Side-chain swaps in a nanobody against an archaeal Hsp20

The starting design is a nanobody that sits across two strands and a neighboring helical patch of its target, an Hsp20/alpha crystallin family protein from a Nitrososphaerales archaeon.

Target: MGEDETIETIKEIGKRIERLAKDPLESSTFFEFLYDAEKKELVPLTHIHETYDELIVKFDLPCVRREDIDIKCTDEILTIKARMTKGCRLTPFHSSKELEFERYRKSIRLPVLVDTDNAVATFKNGVLEIRLPKRSHGSEVKME

Starting nanobody: EVQLVESGGGLVQAGGSLRLSCVASGIISDDNIMAWYRQPPGNERDWVATIMGERIAYADSVKGRFTVSRDNAKNTLYLQMNSLEPEDTATYYCWDFDYQIWGQGTLVTVSS

In silico complex, binder last:
């Protein structure tokens, strides 16, 4: 990924967060679903893309350091948790109300079975990308 | 890839009811944020309702008349529309925020 693509990814994450905070038709709906005040948890914006060979899942995790990301994946469920860096704040609305959250959390039931042994995760510019190879159900049949 | 297909639209008299379906070609997780939108003829697309897990929110214009539900075993999202009014005439769209995909829409026409 070139530096221009990285910059565009950061800008797109910022625009998506701002749209959720500023769009009057959808802002309160997304905020209510994204933020759990009791647990101080935020649901990250998520992109799921399936190719012929892979399931690609991206999470927008601004204010997160790579070492604070916990990824757990079975062949059916992907769960991420990520602690927010202290001193970094997101304003989900343009209102004066300040909201606190401590971590991101999201669980996804996968649409296909995946090969967790060959999964690859990268974290760059606030985006966690997890590539999950699809699991083959067939086995090679040996000739005797 | 997951695709969304809406159905159940049609012509109905004012005061009537319709149930719309949105069938996904793959698994819809409870944690997916899904929504119904509608586009009245000659107008912009309007938000109708959003669902994630047990949490549901409705636009003021449809509260008390429309109900969203989900059948995960069938990968289907429903919109039950009661007490329909001519102002509800629109093409109704299903949207999945996690996959960032729209369905192709189903037309609802409410006659007076």
């Amino acid at each position: 990924m070139g530096e221009d693509e990285t910059i565009e990814t950061i800008k797109e994450i910022g625009k998506r967060i701002e749209r959720l905070a500023k769009d009057p038709l959808e802002s309160s709906t997304f905020f209510e679903f994204l933020y759990d005040a009791e647990k101080k948890e935020l649901v990250p914006l998520t992109h799921i893309h399936e190719t012929y060979d892979e399931l690609i899942v991206k999470f927008d995790l601004p204010c997160v350091r790579r070492e604070d990301i916990d990824i757990k994946c079975t062949d059916e469920i992907l769960t991420i948790k990520a602690r927010m860096t202290k001193g970094c704040r997101l304003t989900p609305f343009h209102s004066s109300k300040e909201l606190e959250f401590e971590r991101y959390r999201k669980s996804i039931r996968l649409p296909v079975l995946v090969d967790t042994d060959n999964a690859v995760a990268t974290f760059k510019n606030g985006v966690l990308e997890i590539r999950l190879p699809k699991r083959s159900h067939g086995s090679e049949v040996k000739m005797e | 890839e997951v695709q969304l297909v809406e159905s159940g639209g049609g012509l109905v008299q004012a005061g009537g009811s319709l149930r719309l379906s949105c069938v996904a070609s793959g698994i819809i997780s409870d944690d997916n944020i899904m929504a119904w939108y509608r586009q009245p003829p000659g107008n912009e697309r309007d938000w109708v309702a959003t669902i994630m897990g047990e949490r549901i929110a409705y636009a003021d214009s449809v509260k008390g008349r429309f109900t969203v539900s989900r059948d995960n075993a069938k990968n289907t999202l429903y919109l039950q529309m009661n007490s329909l009014e001519p102002e509800d005439t629109a093409t109704y769209y299903c949207w999945d925020f996690d996959y960032q995909i729209w369905g192709q829409g189903t037309l609802v026409t409410v006659s007076s």

Numbering runs sequentially along each chain, without an antibody scheme. CDR1 lies by target K106 and R109, CDR2 covers target F33, and CDR3 reaches target F30, H47 and I48. Nothing here is measured: the structures are predictions, and every binding outcome is inferred from them. Each variant is compared with the parent, meaning the best design so far.

1. Binder F97, in CDR3, rests against target F30. With F97→Y, the modelled complex seems more loosely bound. The tyrosine touches target L20, F30 and L45, so its hydroxyl may be paying a price for entering a greasy patch. F97 stays.

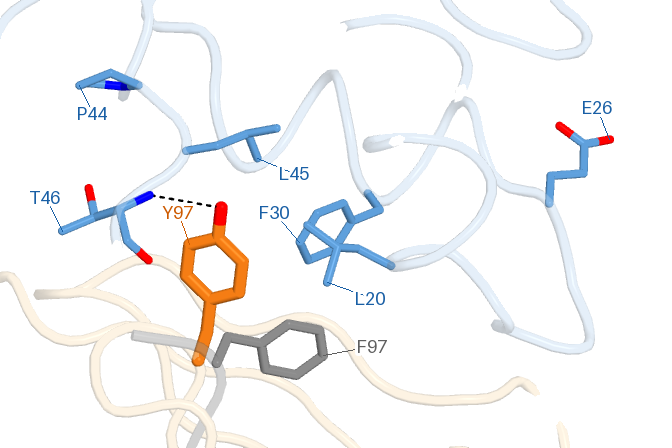
F97→Y near target L20, F30 and L45, with the old side chain gray, the new one orange and target residues blue. Here and below, any dashes link polar atoms that lie close in one sampled model; a bond that most other predictions lack is treated as absent in the text.

2. Binder D98 lies against target I48, shares a backbone hydrogen bond with it and salt-bridges target K106. D98→L is a predicted loss for binding. The leucine cannot be placed reliably, but giving up the charge pair is a plausible cause.

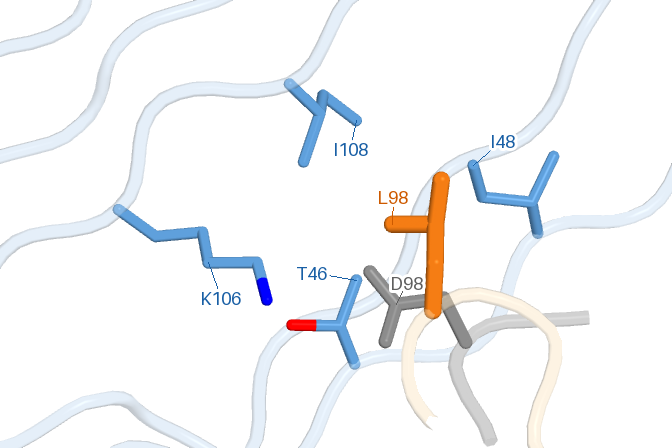
D98→L with target T46, I48, K106 and I108.

3. Binder Y99 also leans on target I48. The model suggests that Y99→Q leaves affinity far lower than before. The glutamine's position is uncertain; a flexible, polar side chain probably covers the isoleucine less well than a ring does.

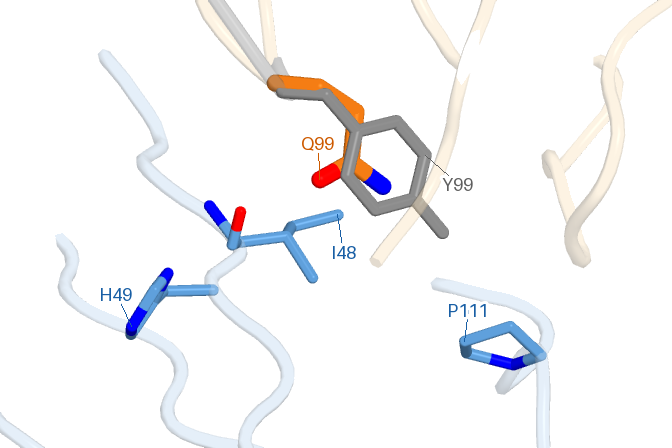
Y99→Q laid onto the parent's pose, with target I48, H49 and P111.

4. Binder A57, in CDR2, touches target F33. With A57→S, the predicted complex seems about as tightly bound. Serine keeps that contact, presumably because it is also small, although binder I27 loses target R109 and binder D31 loses its backbone hydrogen bond to target K106. The parent keeps alanine.

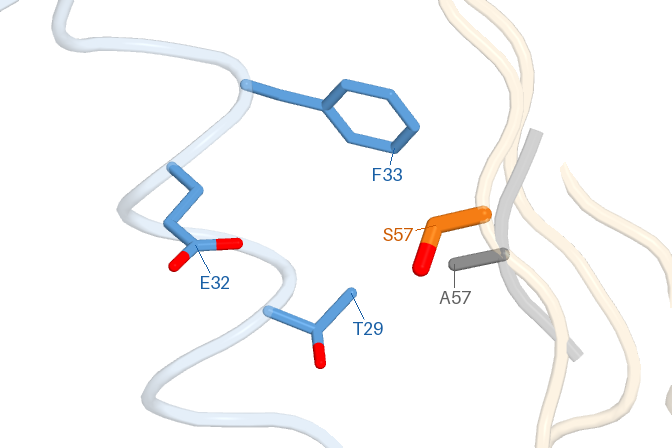
A57→S beside target T29, E32 and F33.

5. Binder D98, the partner of target I48 and K106, now becomes asparagine. D98→N is a large computed loss for binding, and the new residue has no dependable placement. Asparagine has nearly the same shape but is neutral, which points to the charge as what matters.

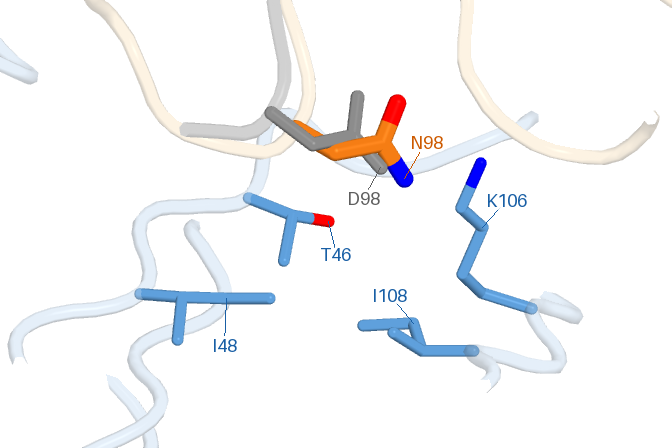
D98→N with target T46, I48, K106 and I108.

6. Binder S29, in CDR1, touches target R109 and hydrogen-bonds to its backbone. The model suggests that S29→D leaves affinity higher than before. Aspartate trades that bond for a salt bridge with R109, the likely source of the gain. Elsewhere, binder Y37 and W95 pick up target F30 and binder F97 reaches target L34, while binder D31 loses its bond to target K106. This variant becomes the parent.

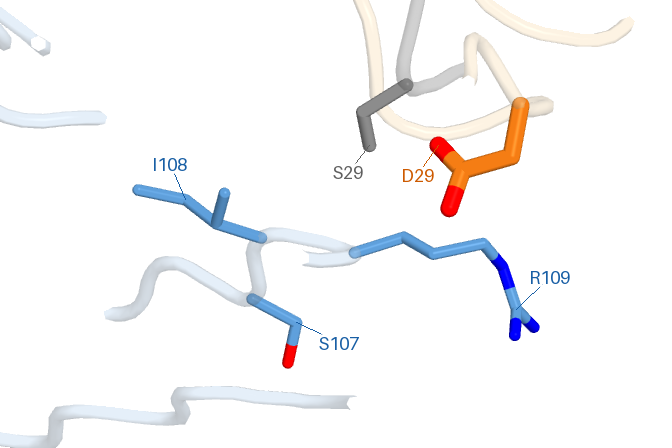
S29→D beside target S107, I108 and R109.

7. In this parent, binder D98 touches target T46 as well as holding I48 and K106. With D98→F, the modelled complex seems far more loosely bound. Where the ring would sit is unclear. Like leucine and asparagine, it removes the charge facing the lysine, and its bulk may add to the cost.

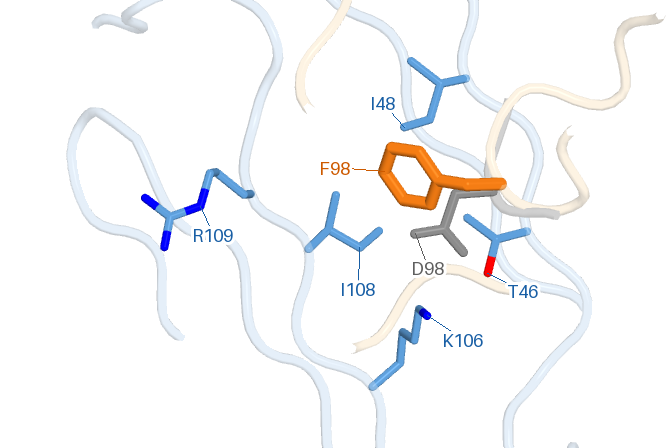
D98→F with target T46, I48, K106, I108 and R109.

8. Binder I56 only grazes target F33. I56→T is predicted to be roughly binding-neutral. Threonine is just as peripheral, so there is probably little to gain or lose, and the swap is not kept.

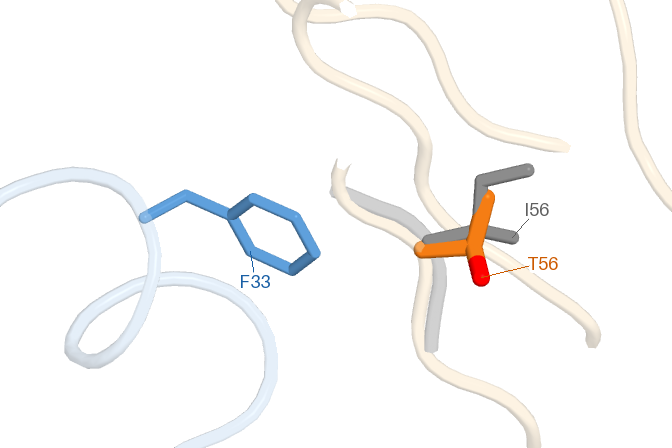
I56→T near target F33.

9. Binder D29 forms the salt bridge with target R109. The model suggests that D29→E leaves affinity far lower than before. Glutamate still makes the bridge and lies along the arginine, but the binder shifts. Despite some new contacts, binder Y37 and W95 lose target F30, and binder F97 exchanges target L34 for F30. The extra methylene may force a poorer fit overall.

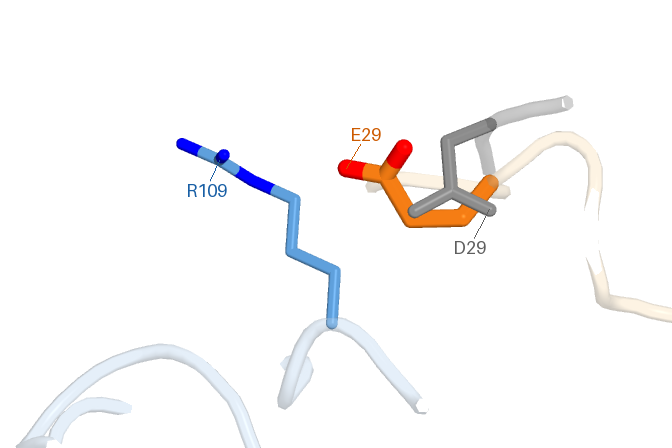
D29→E beside target R109.

10. Binder Y99 still rests on target I48. With Y99→M, the computed complex seems more loosely bound. Methionine keeps that contact, but the pose moves, taking binder Y37 off target P24 and F30 and binder W47 off target T29. Together with the glutamine result, this suggests that the position needs tyrosine's broad, rigid shape.

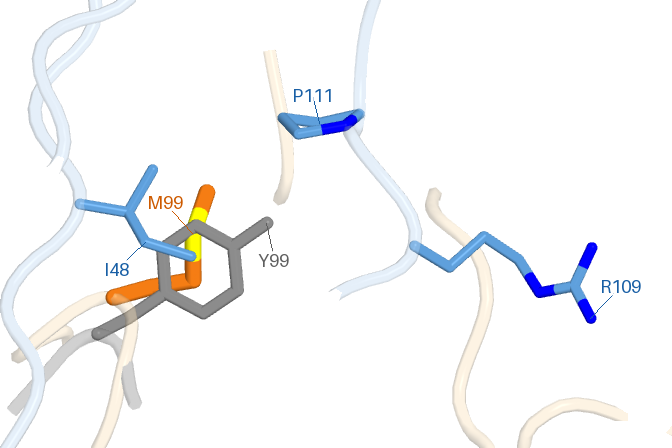
Y99→M with target I48, R109 and P111.

11. Binder I27 lies against target R109. I27→R is about binding-neutral in the prediction. The new arginine salt-bridges target E76, and binder Y99 gains target P111. However, staying against R109 brings like charges together, which may cancel the benefit. I27 stays.

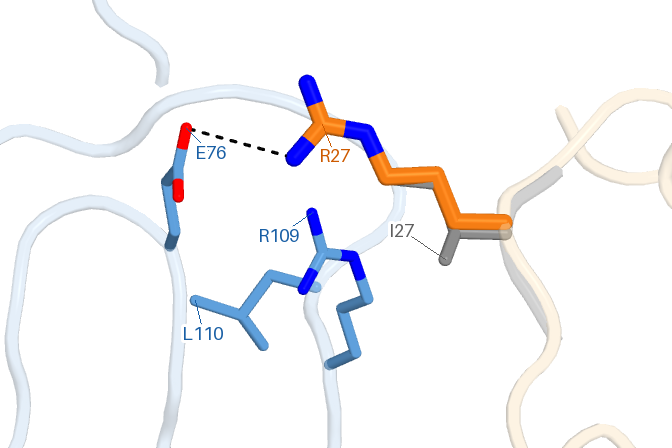
I27→R with target E76, R109 and L110.

12. Binder N32, in CDR1, has no consistent contact with the target. The model suggests that N32→Y leaves affinity higher than before. The ring settles against target I48 and I108, and the residue hydrogen-bonds to the backbone of target R109. The pose adjusts, with binder Y37 moving from target P24 and F30 to E26, and binder W47 leaving target T29. Covering hydrophobic surface from a previously idle position probably explains the gain, and Y32 joins D29 in the parent.

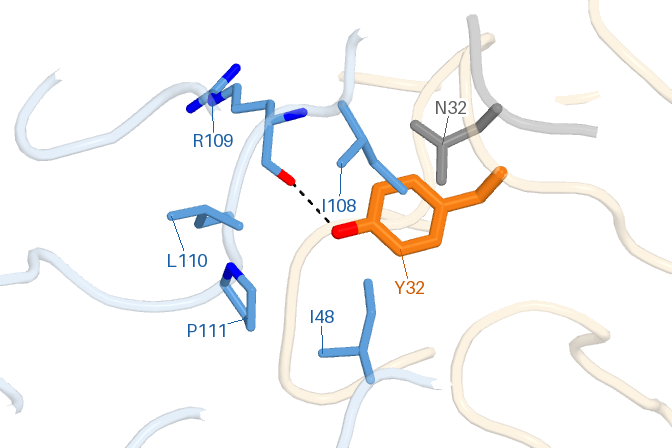
N32→Y among target I48, I108, R109 and P111.

13. Binder Y32 now links target I48, I108 and the R109 backbone. With Y32→P, the predicted complex seems more loosely bound. Proline makes no lasting contact, and the binder shifts, rearranging the other CDR1 contacts. It likely lacks the reach to replace tyrosine, and it cannot donate a hydrogen bond.

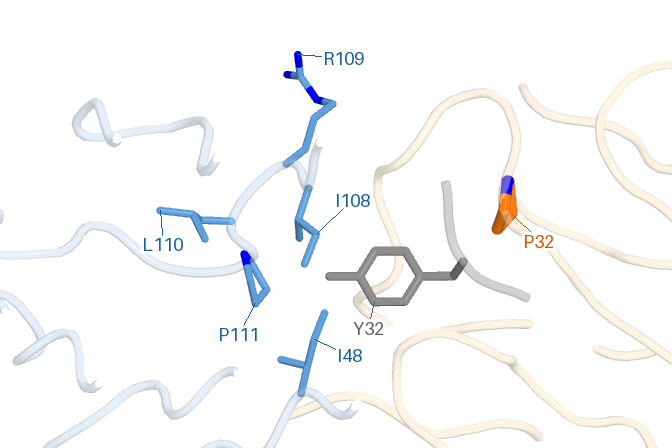
Y32→P among target I48, I108, R109 and P111.

14. Binder D31 touches target I108. D31→S is a predicted gain for binding. Serine keeps that contact and adds a hydrogen bond to the backbone of target R109. In the shifted pose, binder Y37 leaves target E26 and bonds to the backbone of target P24. A small hydroxyl plausibly suits this strand better than a carboxylate with no charge partner. S31 is carried forward.

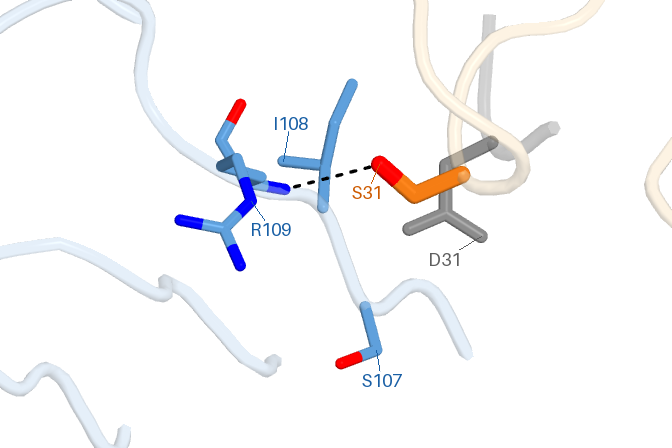
D31→S beside target S107, I108 and R109.

15. Binder Y32 rests on target I48, I108 and R109, still bonding to the R109 backbone. The model suggests that Y32→L leaves affinity far lower than before. Leucine merely brushes I48, the pose changes, and binder S31 loses its hold on target I108 and R109. As with proline, a nonpolar side chain seems unable to replace tyrosine's reach and hydrogen bonding.

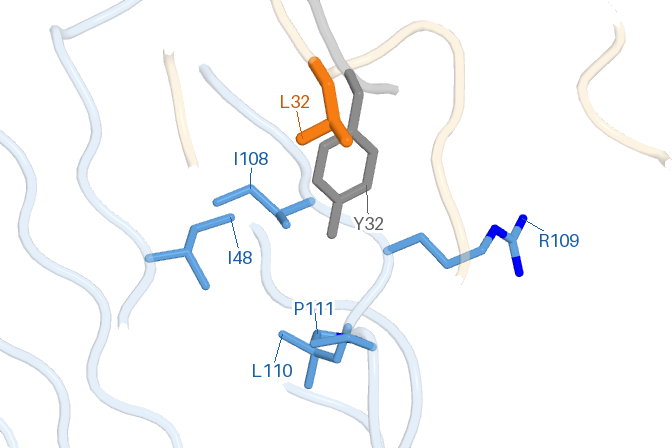
Y32→L among target I48, I108, R109 and P111.

The best design overall carries S29→D, D31→S and N32→Y, all in CDR1. It is predicted to bind far better than the start, with a confidently modelled interface.

Final nanobody: EVQLVESGGGLVQAGGSLRLSCVASGIIDDSYIMAWYRQPPGNERDWVATIMGERIAYADSVKGRFTVSRDNAKNTLYLQMNSLEPEDTATYYCWDFDYQIWGQGTLVTVSS

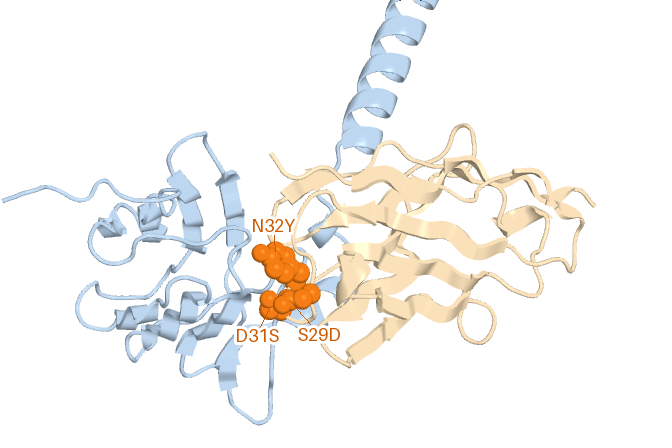
The whole final complex, with the target pale blue, the binder pale orange and side chains that differ from the start as orange spheres.

Along the target's strands, the predictions favor a short acid at binder position 29 for target R109, a small hydroxyl at 31 for that residue's backbone, and a tyrosine at 32 spanning target I48 and I108. In CDR3, they favor keeping aspartate at 98 opposite target K106 and tyrosine at 99 over target I48.

On the helical side, the modelled interface is largely hydrophobic. Binder W95 and F97 cover target L25 and F30, while CDR2 surrounds target F33 and tolerates the modest swaps tried at 56 and 57. The predictions argue against removing the charge at binder 98, lengthening the acid at 29, giving up the rings at 32 or 99, or adding a hydroxyl at 97.